# Minibinder variants against a helical surface of SixA

The surface considered here, on the phosphohistidine phosphatase SixA, consisted of two helical stretches and their adjoining loops, with a mixture of aliphatic and charged side chains. All complexes were modeled, and every binding outcome was a prediction drawn from those models rather than a measurement.

Target sequence: MKLWVLRHGEAEPHGSKPHDSERELTANGREEVLRAAANLVGQPLTAIYASPYMRAQQTAQLVRETLGFEPEIRIVEWLTPDTDPDKVAEQLVSVSEALLVSHNPLVGNLLSYLQHGAGYPPERVSTAGLAELKGDELLVGSMTLDSIKHP

Starting minibinder, 91 residues: LTAQERFNAKFADLIEQVQAARTAQQLKTVHAKLILLHIEVAAKGNLTPDVNKQIMSFGRLIETLIVEQEEEERRDRANGGHGRHSRRDWR

Computed backbone of the complex, before any changes:
């Protein structure tokens, strides 16, 4: 069973919008996301989950459009930047072969948590960095991180 | 390689060419390559509904990118034709 975790592409600078959640992808951020999406071609993706923040939704939508992924993106509150990785792991019990579109610090913490459990440093993930994890189940401390592809 | 594996490789390469493109004309060239790939896959009897959806969806995305790039190029010419950065001006 595979899980993909994608950090949103480069976004507008802090303070460019009234609320941080409204910051949008830059032109470079969109290019980064297209590069990441190339690594998903032919993968058995069944669902796309995204943070409600605009930059994460835009990232997920670009991937969806690039791949021709017909199902609607699932906007979920458990992919916001400050979400505890164990809350994400609880949600993954009902998930199979999915793309999660989120932010640091959650992305780096989640990748570490799924591999090792608590007490390990976060993985380093650039904007539009795409991680691929494998395991028999989506279980804490038991998954293998196959790759992180940086744009 | 299977027919599907060959398609996947060609499609991924077109995605990379889109992100590498710096001009509207380069994007139009990649769009034409996607049209040719669509014709090839159909002619070989390999055009499944899923492959068709992928090609059509990406084609619509490229069309949007062409329009955006043409607007940026018109804006750059109006501003005296200064050398373009790889990124849009956000001012």
């Amino acid at each position: 069973m595979k899980l993909w975790v994608l950090r949103h592409g480069e976004a507008e600078p802090h303070g460019s919008k009234p609320h941080d959640s409204e910051r949008e992808l830059t032109a470079n951020g969109r290019e980064e996301v297209l590069r990441a999406a190339a690594n998903l071609v032919g993968q058995p993706l069944t669902a796309i989950y995204a943070s409600p923040y605009m930059r994460a939704q835009q990232t997920a939508q670009l991937v969806r459009e690039t791949l021709g992924f017909e199902p609607e993106i699932r906007i979920v509150e458990w992919l916001t930047p400050d979400t505890d990785p164990d809350k994400v792991a609880e949600q993954l019990v009902s998930v199979s072969e999915a793309l999660l579109v989120s932010h640091n610090p959650l992305v780096g913490n989640l990748l570490s948590y799924l591999q090792h459990g608590a007490g390990y440093p976060p993985e380093r993930v650039s904007t539009a960095g795409l991680a691929e994890l494998k395991g028999d189940e989506l279980l804490v401390g038991s998954m293998t991180l196959d790759s992180i592809k940086h744009p | 390689l299977t027919a599907q594996e060959r398609f996947n490789a060609k499609f991924a390469d077109l995605i990379e060419q889109v992100q590498a493109a710096r001009t509207a004309q380069q994007l139009k060239t990649v769009h034409a390559k996607l049209i040719l790939l669509h014709i090839e896959v159909a002619a070989k009897g390999n055009l499944t509904p899923d492959v068709n959806k992928q090609i059509m969806s990406f084609g619509r995305l490229i069309e949007t990118l062409i329009v955006e790039q043409e607007e940026e190029e018109r804006r750059d010419r109006a501003n005296g034709g200064h050398g373009r950065h790889s990124r849009r001006d956000w001012r």

Each variant was built on and compared with the reference, meaning the best design up to that point. The first reference was the starting design, which could not be placed reliably on SixA, so its residues had no assignable contacts.

## Binder helix 3 and the loops

Variant 1 changed serine 57 to tyrosine in helix 3 and arginine 87 to valine in a loop. Predicted binding, given these swaps, dropped. The binder's placement remained uncertain, and the two effects could not be separated.

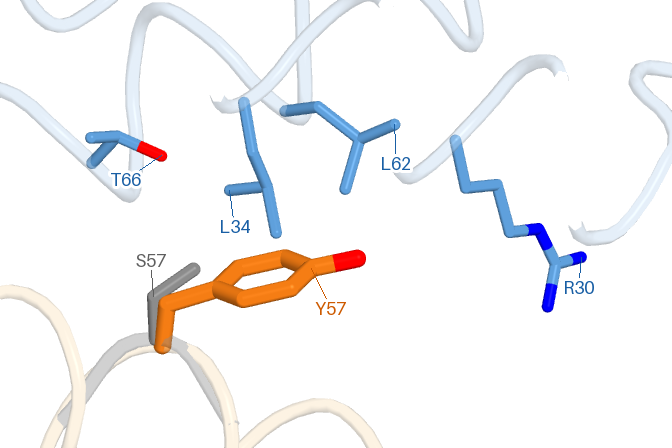
Serine 57 (gray) to tyrosine (orange), with target Arg30, Leu34, Leu62 and Thr66 (blue) and the reference overlaid on the variant's pose. Here and below, any dashes link polar atoms that lie close in one sampled model; only those that persist from model to model count as bonds in the text.

Variant 2 changed leucine 61 to alanine in helix 3. In the prediction, this left the binder holding the target less tightly. The swap removed nonpolar surface, but no dependable complex showed what that surface had touched.

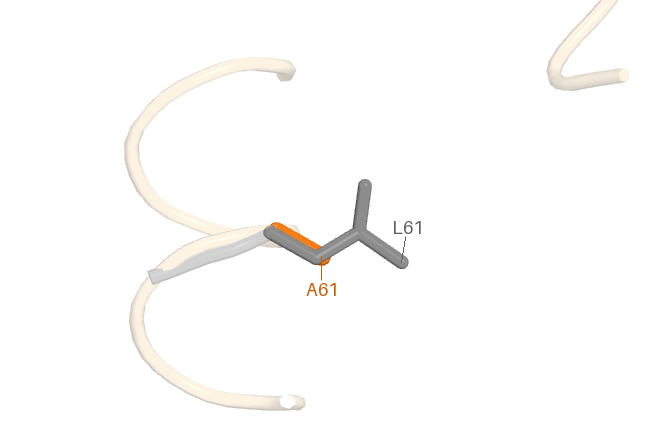
Leucine 61 to alanine, with the reference overlaid on the variant's pose and no target residue nearby.

Variant 3 changed asparagine 46 to glutamate in a loop. Incorporating this negative charge was expected to reduce affinity. No contacts were available to explain why.

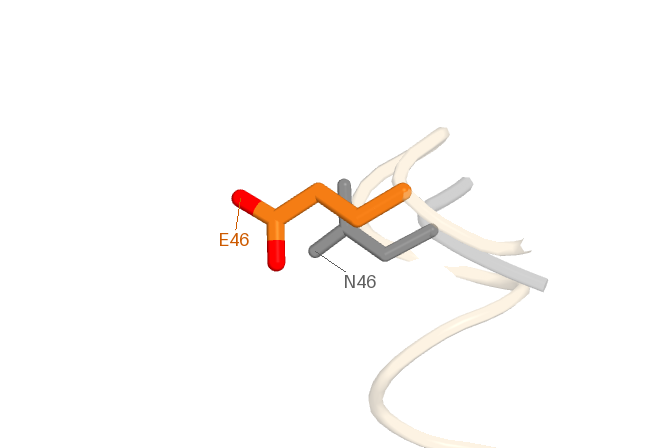
Asparagine 46 to glutamate, with no target residue close enough to draw.

Variant 4 examined serine 57 to lysine on its own. The predicted call was reduced binding. Although the pose stayed unresolved, a change at position 57 alone was enough to incur a penalty.

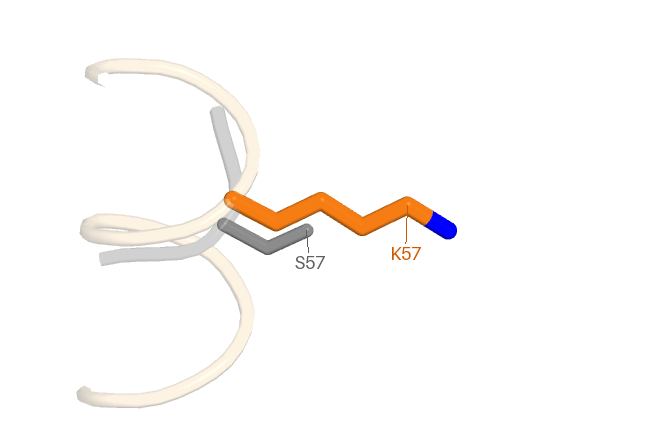
Serine 57 to lysine, with the reference superposed on the variant's pose and no target residue in range.

Variant 5 changed serine 57 to aspartate and, in a loop, serine 86 to asparagine. Modeled binding fell, again without a settled pose. Aromatic, positive and negative replacements of Ser57 had all accompanied losses, suggesting a preference for a small residue, although only lysine was tested alone.

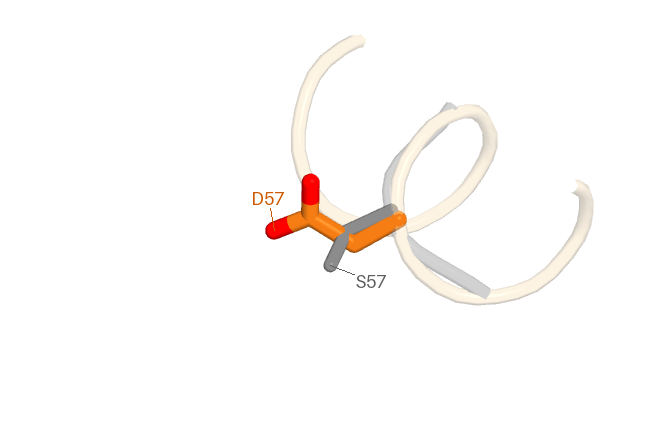
Serine 57 to aspartate, with the reference overlaid on the variant's pose and no target residue nearby.

## Binder helix 1 and the tail

Variant 6, still built on the starting design, changed phenylalanine 11 to histidine in helix 1. This probably left the binder less tightly bound, according to the model. A more polar ring may have suited the position poorly, but the placement was too uncertain to confirm this.

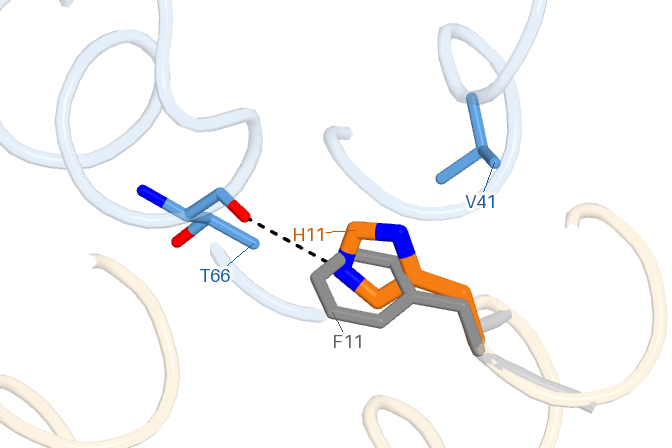
Phenylalanine 11 to histidine, with target Val41 and Thr66.

Variant 7 changed arginine 88 to tryptophan in the C-terminal tail. Incorporating it was not predicted to alter affinity appreciably, and it was not kept. Trading a charge for a large ring there left the pose undefined.

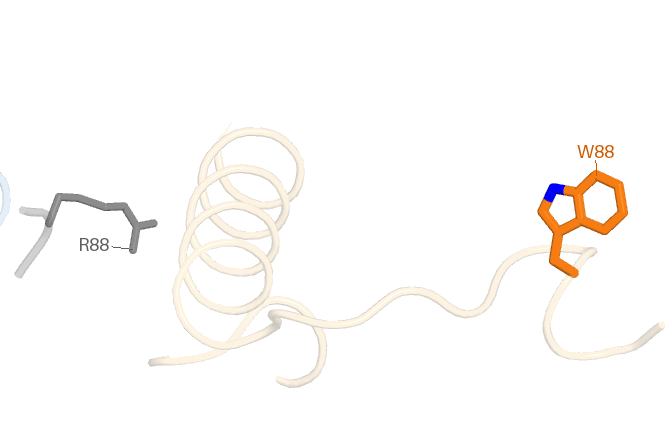
Arginine 88 to tryptophan, with the reference superposed on the variant's pose and no target residue in range.

Variant 8 examined isoleucine 15 to methionine in helix 1. The computed result was weaker binding. Flexible methionine may have packed less well than branched isoleucine, though no reliable interface supported that inference.

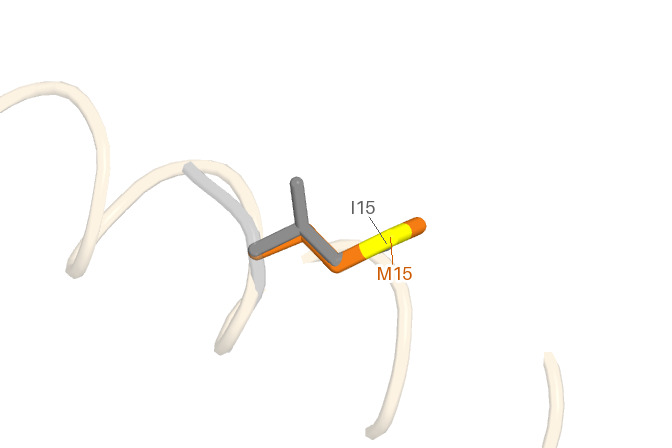
Isoleucine 15 to methionine, with the reference overlaid on the variant's pose and no target residue nearby.

Variant 9 changed asparagine 8 to isoleucine, also in helix 1. Predicted binding declined, and the starting design remained the reference. With the binder still unplaced, the cause was unclear.

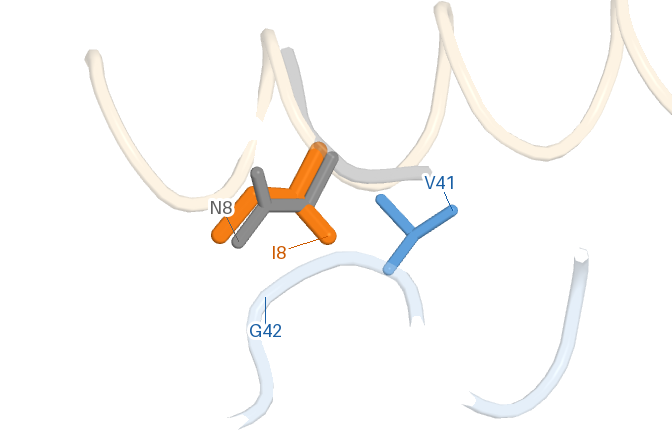
Asparagine 8 to isoleucine, with target Val41 and Gly42.

## Binder helices 1 and 3

Variant 10 changed lysine 53, a helix 3 residue without assignable contacts, to arginine. In the model, this left the binder bound far more tightly, and the variant became the reference. A defined pose appeared, in which Arg53 lay against target Glu70 and formed a salt bridge with it. Since lysine is also positive, the gain probably reflected arginine's longer reach and its flat guanidinium group, which pairs well with a carboxylate.

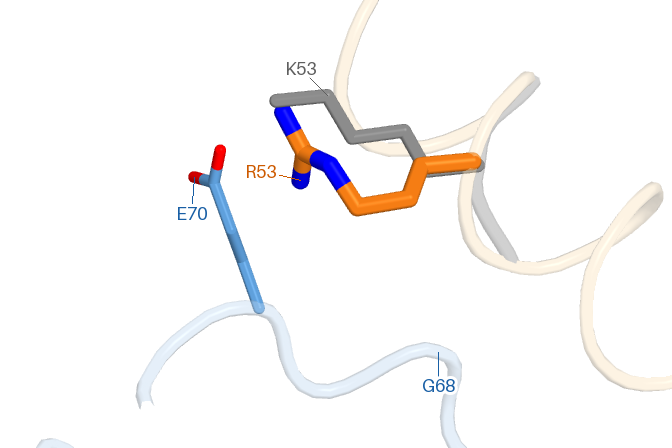
Lysine 53 to arginine, with target Gly68 and Glu70.

Variant 11 changed glutamate 16 to glutamine in helix 1 and leucine 65 to phenylalanine in helix 3. Glu16 had only grazed target Arg35 and Ala38, and Leu65 had scarcely reached target Arg30. Incorporating both swaps was predicted to boost affinity greatly, and both joined Arg53 in the reference. Gln16 rested against target Arg35, while Phe65 met target Leu34. The larger ring plausibly covered more nonpolar surface, and the neutral amide may have been easier to bury than a carboxylate, but neither swap was tested separately.

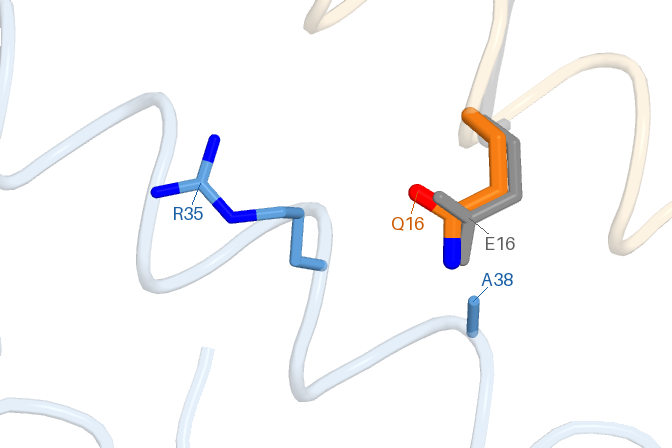
Glutamate 16 to glutamine, with target Arg35 and Ala38.

## Around target Glu65

Variant 12 changed leucine 61 to glycine. In helix 3 of the reference, Leu61 had nestled against target Leu62, Glu65 and Thr66. The predicted call was much weaker binding, and the swap was discarded. The binder no longer had a defined pose. Together with the earlier loss for alanine, this suggested that the site needed leucine's nonpolar bulk; glycine may also have destabilized the helix.

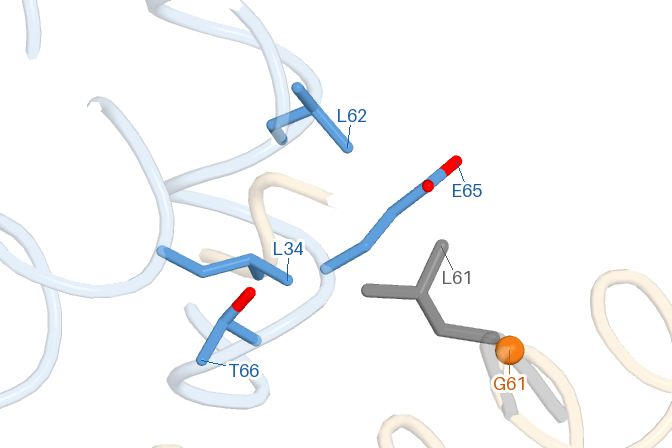
Leucine 61 to glycine, with the variant overlaid on the reference pose beside target Leu34, Leu62, Glu65 and Thr66.

Variant 13 changed serine 57 to tyrosine and tryptophan 90 to isoleucine. Ser57 had formed a hydrogen bond to the backbone of target Glu65, whereas Trp90, in the tail, had made no persistent contact. Computed binding dropped sharply, and the reference was retained. No reliable complex remained. Position 57 was the likelier cause, though it was not isolated here: a short hydroxyl side chain can reach the target backbone across a gap that tyrosine, lysine or aspartate might crowd.

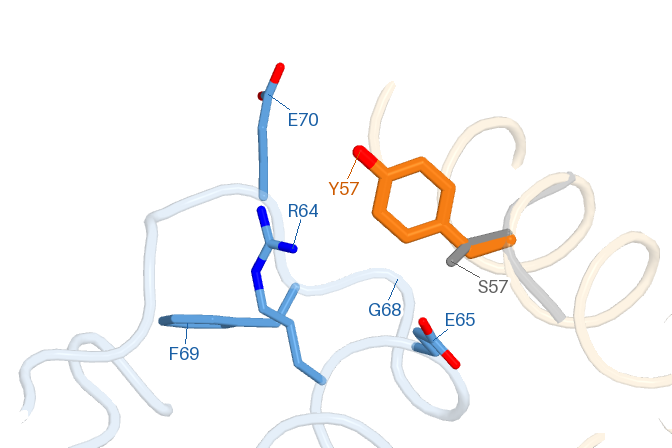
Serine 57 to tyrosine, with target Arg64, Glu65, Gly68, Phe69 and Glu70.

## From target Leu34 to Val41

Variant 14 changed glutamine 19 to alanine in helix 1. Gln19 had contacted target Leu34 and Arg35, forming a hydrogen bond to the latter. The swap was predicted to leave the binder more tightly bound and was carried into the reference. Ala19 kept both packing partners without the hydrogen bond, and binder Ala12 gained a contact with target Ala38. The smaller side chain may have let helix 1 seat more closely, outweighing the lost bond.

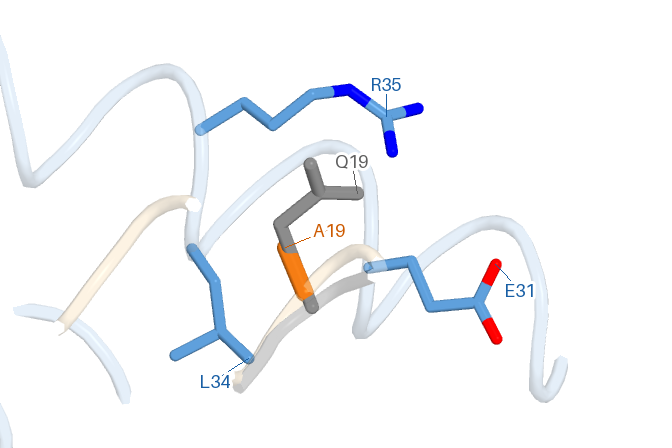
Glutamine 19 to alanine, with target Glu31, Leu34 and Arg35.

Variant 15 changed phenylalanine 11 to serine and alanine 19 to tyrosine. Phe11 had leaned on target Val41, and Ala19 on target Leu34 and Arg35. Incorporating the pair was expected to reduce affinity severely, and neither was kept. The binder could no longer be placed with confidence. Serine may have given up nonpolar packing, consistent with the earlier histidine result, and tyrosine may have overfilled a site where alanine had outperformed glutamine. Their shares of the loss were unknown.

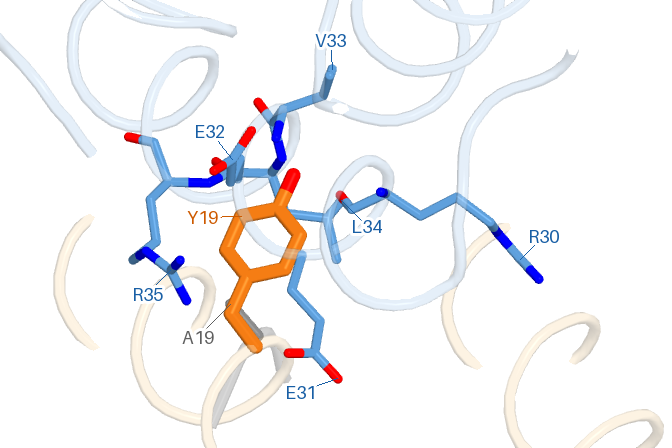
Alanine 19 to tyrosine, with the variant overlaid on the reference pose beside target Arg30 through Arg35.

## The whole interface

Variant 14 was the best design overall, with a confidently modeled interface and far better predicted binding than the start. It carried glutamate 16 to glutamine, glutamine 19 to alanine, lysine 53 to arginine and leucine 65 to phenylalanine.

Final sequence: LTAQERFNAKFADLIQQVAAARTAQQLKTVHAKLILLHIEVAAKGNLTPDVNRQIMSFGRLIETFIVEQEEEERRDRANGGHGRHSRRDWR

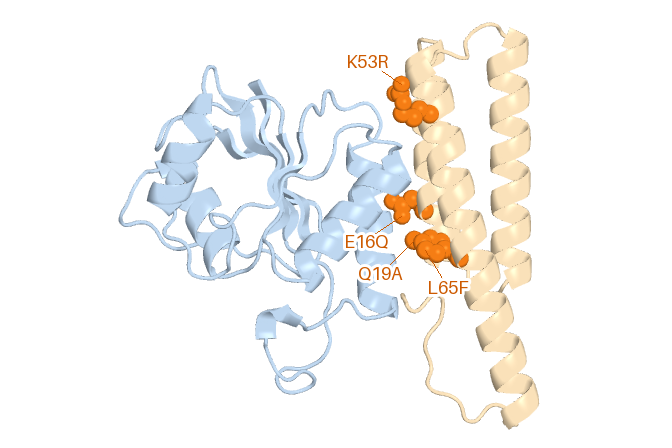
The final complex, with SixA in pale blue, the binder in pale orange and side chains differing from the start as orange spheres.

The predictions favored a nonpolar center with charged pairs at its edges. On binder helix 3, they favored arginine at 53 for target Glu70, a small serine at 57 for the backbone of target Glu65, and a bulky aliphatic residue at 61 against target Leu62 and Thr66. Binder Phe65, over target Arg30 and Leu34, was favored jointly with Gln16, beside target Arg35 and Ala38.

On helix 1, they favored a nonpolar ring at 11 and asparagine over isoleucine at 8, both beside target Val41. They also preferred branched isoleucine at 15, against target Leu34, Ala38 and Thr66, and a small alanine at 19. Salt bridges from binder Arg22 to target Glu31 and from binder Glu68 to target Arg30 appeared in the model but were not varied.

The changes to avoid, by these predictions, were shrinking Leu61, making position 11 polar, and placing larger side chains at 19 or 57.